Reshaping a minibinder against molybdopterin-guanine dinucleotide biosynthesis protein B

The binder covered a surface of this Pseudomonadota protein made of several beta strands, a histidine-rich loop and part of a helix, where hydrophobic side chains lay among charged ones. Every structure and binding outcome described here came from computer models of the complex, and none was measured.

Target sequence: MRVIGLAGWSGAGKTTLLVRLIPVLRARDLRVATLKHAHHAFDVDQPGKDSFRHREAGACEVIVSSSRRTVQIREVEEEARLPDLLRRLGPCDLAVIEGFKREAHPKLEVYRHANGRPALHPDDPRIVAVASDHPFPEAGRPVVPLDALEAVADIVLARSEPLAAVLERLESRKVQFHGAAD

Starting binder, 69 residues: SSEYEGMTLDEFVAVARRKRGRDLREVIVEAALRLSDEDFVEFLNRLADDGRIQPIPNPDGFIDIDIFR

The predicted pose of the binder on its target:
Amino acid sequence: MRVIGLAGWSGAGKTTLLVRLIPVLRARDLRVATLKHAHHAFDVDQPGKDSFRHREAGACEVIVSSSRRTVQIREVEEEARLPDLLRRLGPCDLAVIEGFKREAHPKLEVYRHANGRPALHPDDPRIVAVASDHPFPEAGRPVVPLDALEAVADIVLARSEPLAAVLERLESRKVQFHGAAD
Amino acid sequence: SSEYEGMTLDEFVAVARRKRGRDLREVIVEAALRLSDEDFVEFLNRLADDGRIQPIPNPDGFIDIDIFR
Repeated sequence: MRVIGLAGWSGAGKTTLLVRLIPVLRARDLRVATLKHAHHAFDVDQPGKDSFRHREAGACEVIVSSSRRTVQIREVEEEARLPDLLRRLGPCDLAVIEGFKREAHPKLEVYRHANGRPALHPDDPRIVAVASDHPFPEAGRPVVPLDALEAVADIVLARSEPLAAVLERLESRKVQFHGAAD
Repeated sequence: SSEYEGMTLDEFVAVARRKRGRDLREVIVEAALRLSDEDFVEFLNRLADDGRIQPIPNPDGFIDIDIFR
């Protein structure tokens, strides 16, 4: 399994590109999984430890199975970290991550000039390529046209990383923050 | 349950936004049984955007879901 994320401002067209890109990747006999980070702003309990005292009795798990889908639902006290989520993905050839912007996985920047926001890649070395409707001659990394879906698929595959390498990088940063408050 | 019968995507989202924990799990179960594939994915995306769940899909149609809080 190979891993790459999407980077870009809201309105840059990340989801639109992904929806268009998936059929192109599937036509190459690739199984693609997508992982969307929940919008997380729940660091509100960091100053105190009272949140850990409100643990409910055990996580509850439910499985819904039908002819079209199987859904497994777990109640959790804490958000799973990206490496744990990646291990929980089913068998696939490529995992595309939307969100987790501060994590150290490789990312394709999606840039749209009309969105009016500055490019992210100058300040983010984890952005390994750019899909753009605007030129970036000094990017120092590949820049492909946003609408050239075959070229975008090529660079996504070329610049994605093996799962094992991504997991090792993500988990080595966990050691650096061992002494941080829960 | 009969209270979810005939609910639209928008109605499911509105109900889910008022629920937590086990009650939210029940809403997600009912949405999974009743919504079309396209609407169920959109339902999960909206709840993920709200920071309420973490969906973990796979290519074979299996979806693993963590409910926060």

Round 1. R69N replaced an arginine in the loop at the binder's C-terminus. The starting design had no reliable pose on the target, so R69 had no known partners. The predicted verdict was neutral for binding. The variant could not be placed with confidence either, leaving no contacts to interpret, and the starting design was kept.

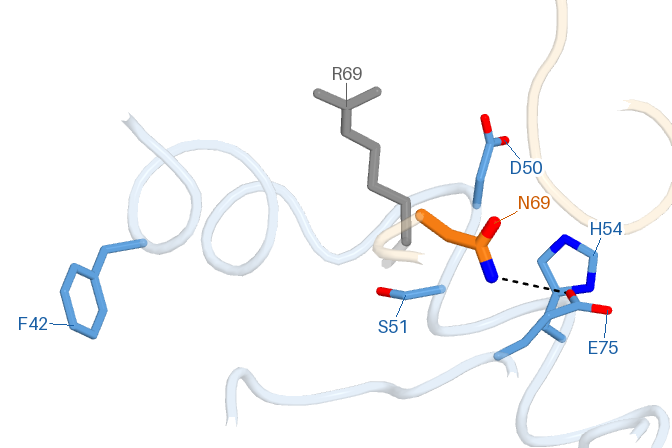
R69N near target F42, D50, S51, H54 and E75, with the old side chain in gray, the new one in orange and target residues in blue. In every panel, a dashed line is a polar contact in that particular model; the text counts only contacts that most of the models share.

Round 2. I67H exchanged a hydrophobic residue in the binder's second strand, also without known partners, for a more polar one. In this variant, the predicted interaction with the target was weakened. The pose remained uncertain, so no contact could explain the decline, and the replacement was dropped.

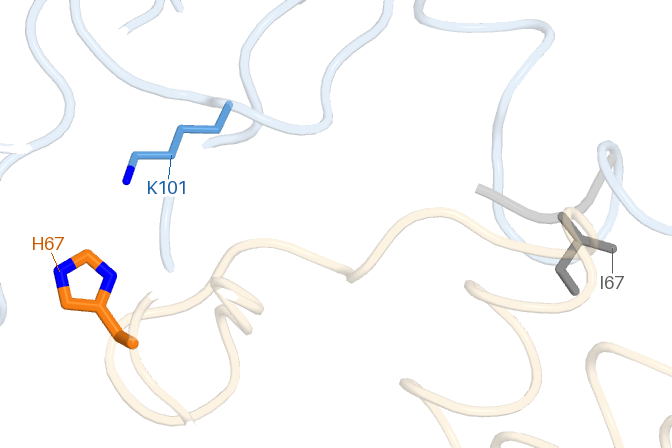
I67H near target K101, with the old binder superimposed on the new pose.

Round 3. P57V removed a proline from the binder's first strand, where no contacts could yet be assigned. It seemed to leave predicted affinity far higher. The binder now took a defined pose, with the backbone of V57 hydrogen-bonded to that of target T34. Proline lacks an amide hydrogen and restricts the backbone, so its removal probably let this strand pair with the target's. The P57V variant became the best design so far.

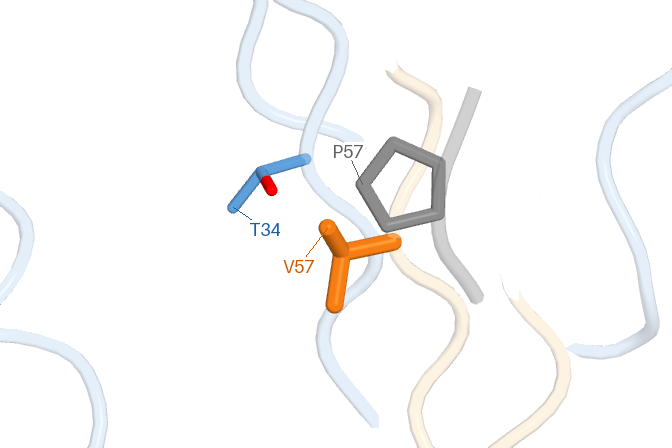
P57V beside target T34.

Round 4. D64Y replaced a second-strand aspartate that formed a salt bridge with target R88. The models judged it destabilizing for binding. Y64 lay against target Q72 instead, and binder N45 lost its contact with target K36. A bulky aromatic ring may have been a poor match for this polar site, and D64 was retained.

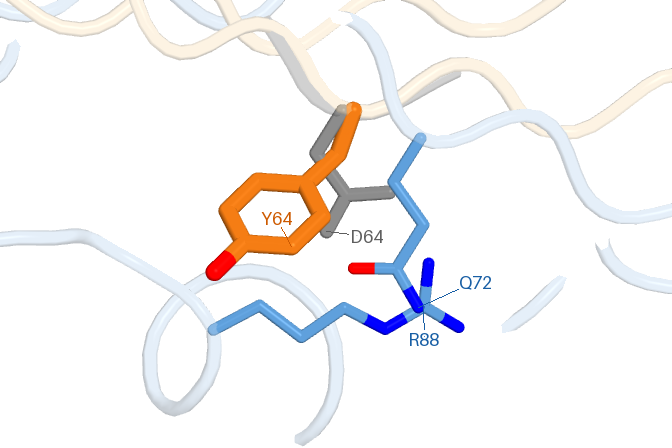
D64Y with target Q72 and R88.

Round 5. R69N was tried on the P57V background, where binder R69 only grazed target V76 and E77. The modelled interaction was preserved. N69 rested against target R55, while binder D64 and D66 gained salt bridges to target R74. These contacts brought no clear benefit, suggesting that the terminal side chain mattered little. The best design so far was unchanged.

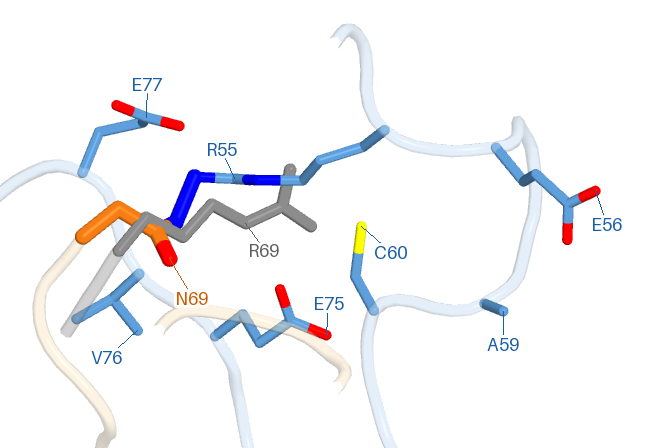
R69N among target R55, E56, E75, V76 and E77.

Round 6. D64S/R69N altered both the aspartate paired with target R88 and the arginine that brushed target V76 and E77. Predicted affinity came out lower. S64 made a hydrogen bond to R88, N69 scarcely reached target E75 and V76, and binder I56 gained packing against R88. Since R69N alone had been neutral, the likelier cause was the short serine standing in poorly for aspartate. Neither replacement was kept.

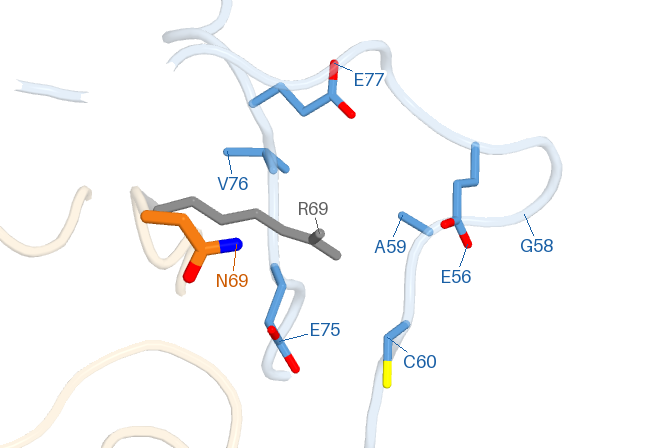
The R69N replacement near target E56, E75, V76 and E77.

Round 7. P55F/F68L changed a residue in each binder strand. P55 had packed against target K36 and shared a backbone hydrogen bond with it, while F68 had touched target A38, V76 and E79. The pair was predicted to stabilize binding. F55 kept the proline's contacts, and L68 packed only against E79. Elsewhere, binder D37 gained a salt bridge to target R68 and binder Q54 settled against target H37 and E79, although binder N45 lost contact with K36. The strands may have seated better with one less proline or a smaller residue at 68, but the effects could not be separated. Both replacements joined P57V in the best design so far.

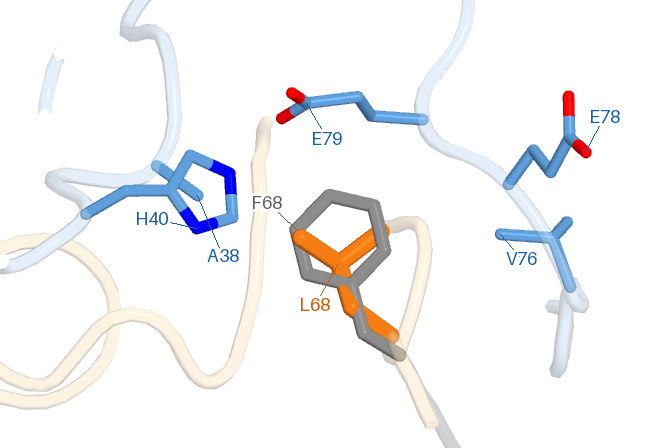
The F68L replacement among target A38, H40, V76, E78 and E79.

Round 8. R25E/D66P changed the binder's second helix and second strand. R25 had lain against target V62 and I73 and formed a salt bridge with target E75. D66 had paired with target R74 and R88 and touched target V76. In this variant, the computed interaction was greatly weakened. E25 and P66 kept the packing but lost the salt bridges, and contacts shifted around the binder's C-terminus. Reversing a charge near E75 and putting proline in a paired strand were both plausible causes, and neither was tested alone. The pair was discarded.

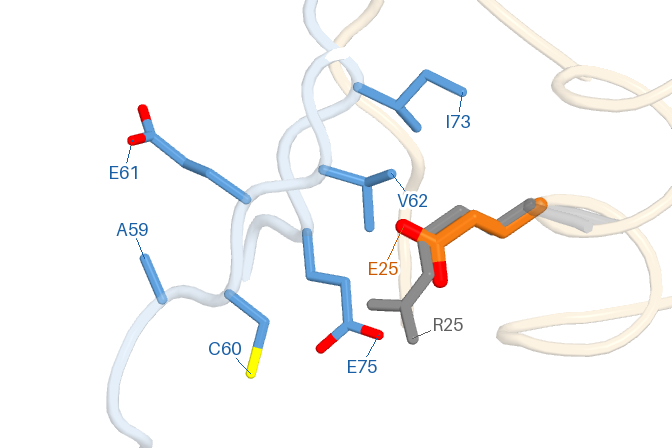
The R25E replacement near target E61, V62, I73 and E75.

Round 9. I53F enlarged a first-strand residue that had only faint contact with target A38. It appeared to leave predicted affinity lower. F53 skimmed target K36, H37, A38 and E79 without packing firmly. Binder Q54 gained hydrogen bonds, but binder A48 lost its backbone bond to target H39, and binder D49 came near the like-charged target E98. The ring may have nudged this part of the binder out of position, and I53 stayed.

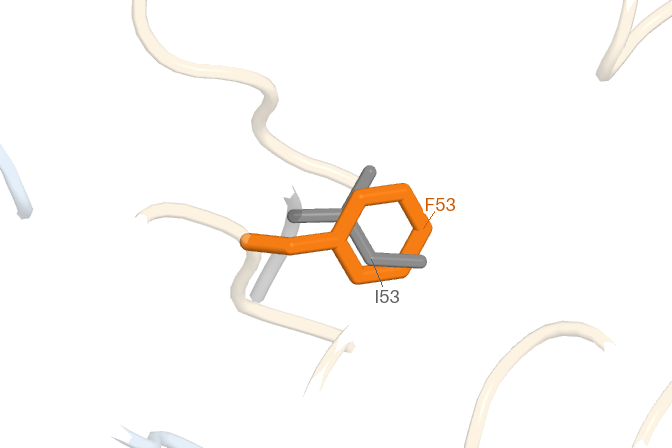
I53F, with no target residue close enough to be drawn.

Round 10. A48E put a long acidic side chain into the binder's third helix, where alanine had packed against target K36 and bonded to the backbone of target H39. The predicted verdict was strongly destabilizing. E48 formed a salt bridge with K36 and touched target H37, and binder N45 gained a hydrogen bond to K36, but the backbone bond to H39 disappeared. A small residue probably allowed a close approach that an added charge pair could not make up for. Alanine was kept.

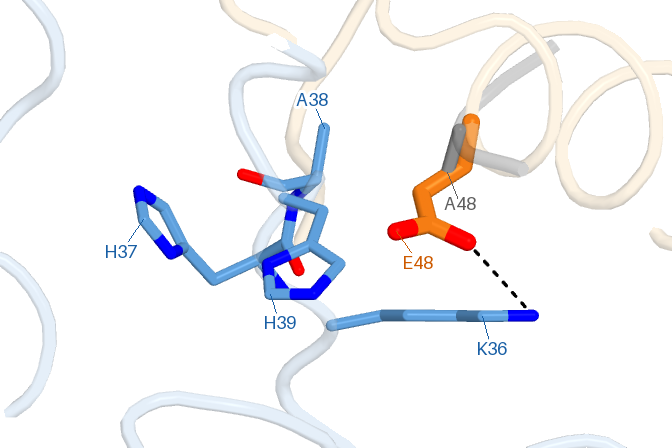
A48E beside target K36, H37, A38 and H39.

Round 11. I65V shortened a second-strand residue that packed against target V71 and I73 and made backbone hydrogen bonds with target Q72 and R74. The modelled interaction with the target was maintained. V65 kept the backbone bonds and I73 but no longer reached V71, and the binder's D37 and Q54 lost contact with target R68 and E79, respectively. Valine also suits a beta strand, which may explain the tolerance. The best design so far kept I65.

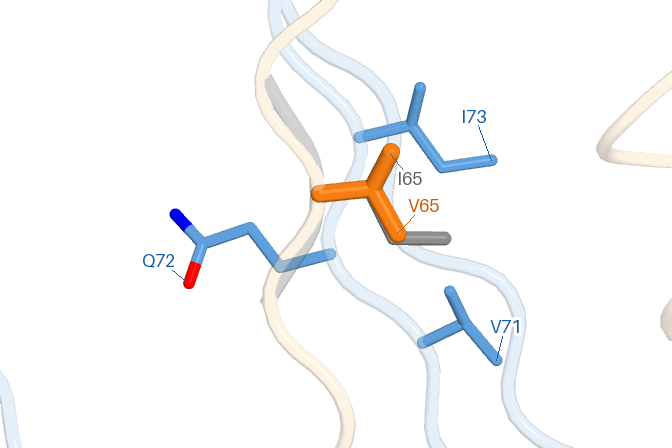
I65V against target V71, Q72 and I73.

Round 12. D64N/I67M changed two second-strand residues. D64 had formed salt bridges with target R74 and R88, while I67 had packed against target I73 and E75 and bonded to the backbone of target R74 and V76. Predicted affinity seemed to stay where it was. M67 reproduced the isoleucine's contacts, N64 only grazed target Q72 and R88, and binder D37 lost its bridge to target R68. The charge at 64 was thus apparently dispensable here, perhaps because asparagine, unlike tyrosine or serine, resembles aspartate in shape. The pair was not carried forward.

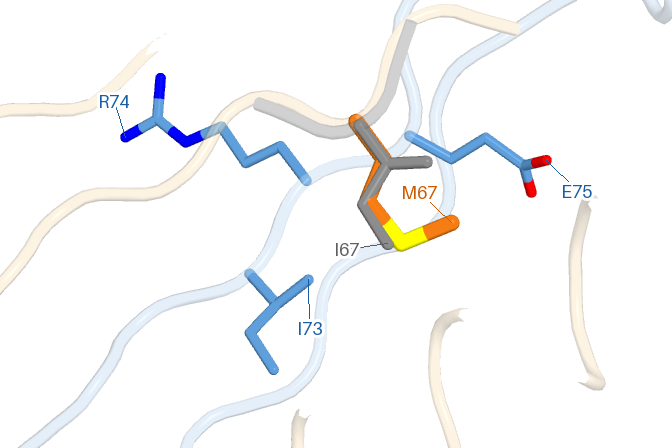
The I67M replacement beside target I73, R74 and E75.

Round 13. D37E/I67R lengthened the third-helix aspartate that paired with target R68 and R69, and put a charge in place of the isoleucine lying on target I73 and E75. The models rated this neutral for binding. E37 lost its salt bridges and hardly touched target R69. R67 kept the backbone bonds and gave up I73, but formed a salt bridge with E75. Gains and losses may have cancelled, or both may have been small. Neither replacement was adopted.

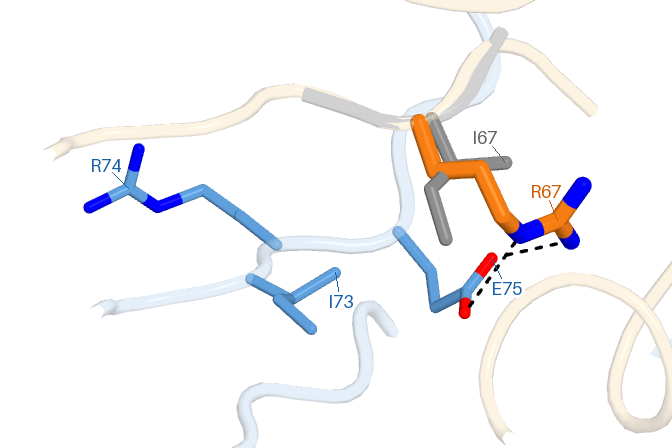
The I67R replacement beside target I73, R74 and E75.

Round 14. Q54D/V57H altered the first strand, where Q54 had rested against target H37 and E79 and V57 had bonded to the backbone of target T34. In this variant, the predicted interaction held steady. D54 made hydrogen bonds to target H37 and A38 and touched target L85, but sat close to the like-charged E79. Binder I53 gained a backbone bond to A38, while binder D37 and I56 lost target R68 and L89, respectively. H57 kept the bond to T34. Repulsion and lost contacts may have offset the new bonds, and the best design so far stood.

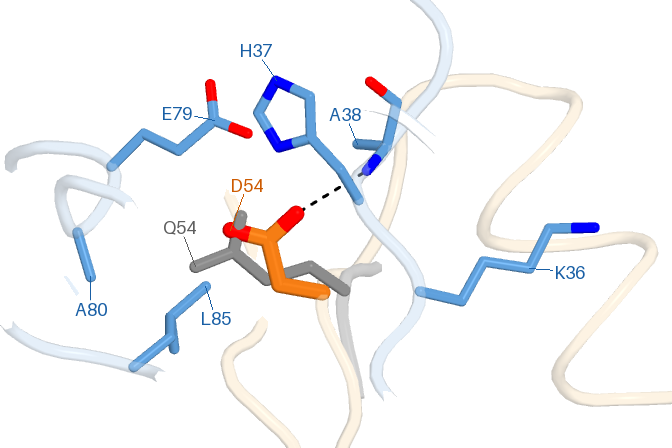
The Q54D replacement among target H37, A38, E79 and L85.

Round 15. D50E added a methylene group to a third-helix residue that only brushed target H39. It seemed to leave predicted affinity far lower. E50 had no persistent target contact, and binder D37 and Q54 lost their links to target R68 and E79. The same losses had been tolerated in round 11, so the contacts did not explain the drop. D50 was retained.

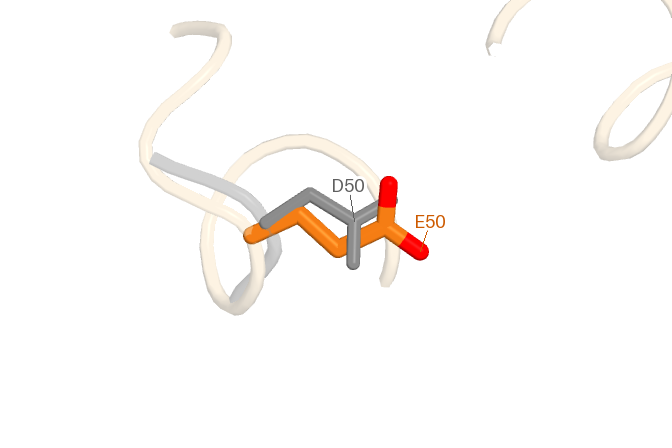
D50E, with the old binder superimposed on the new pose and no target residue near enough to be drawn.

Round 16. V57M placed a longer side chain on the residue whose backbone bonded to target T34. The computed verdict was neutral. M57 kept that bond, although binder D37 lost target R68 and binder I56 lost target L89. With valine, histidine and methionine all tolerated, this position probably depended on its backbone more than its side chain. V57 stayed.

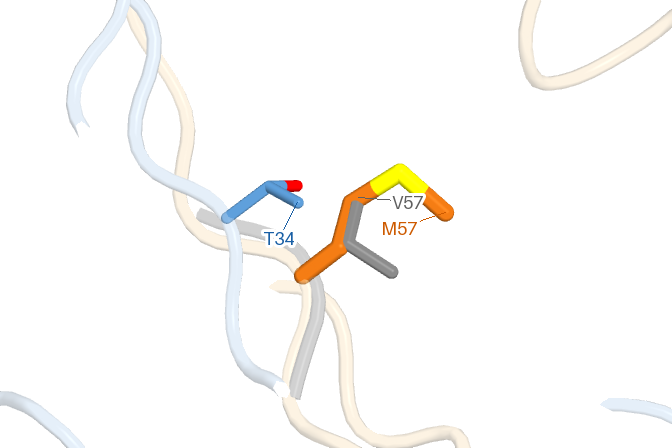
V57M beside target T34.

The best design overall was P55F/P57V/F68L, from round 7. It had a confidently modelled interface and was predicted to bind far better than the starting design.

Final binder: SSEYEGMTLDEFVAVARRKRGRDLREVIVEAALRLSDEDFVEFLNRLADDGRIQFIVNPDGFIDIDILR

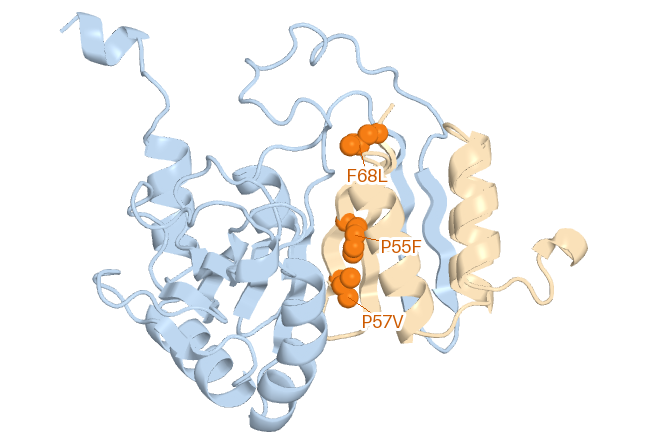
The whole final complex, with the target in pale blue, the binder in pale orange and the side chains that differ from the start as orange spheres.

Against this target, the predictions favored backbone pairing along its exposed strands. Binder F55 and V57 paired with target K36 and T34, while binder I63, I65, I67 and R69 ran along target T70 to V76. The clearest preference was for a residue other than proline at 57. Phenylalanine at 55 and leucine at 68 were favored as a pair. Hydrophobic side chains completed the modelled interface, with binder I56 against target L35, L85 and L89, and binder I28, V29, L33, F40 and I65 over target V64, V71 and I73. Position 65 also accepted valine, and 67 accepted methionine or arginine in combined variants.

Among the polar contacts, the predictions favored keeping binder R25 opposite target E75 and binder D66 opposite target R74 and R88, though these were only tested together. Position 64 did best with aspartate or the similarly shaped asparagine, and fared worse with tyrosine or serine. Near the target's histidine-rich loop, the models preferred a small alanine at 48, aspartate at 50 and isoleucine at 53. The larger side chains tried there all lowered predicted binding, even one that added a salt bridge.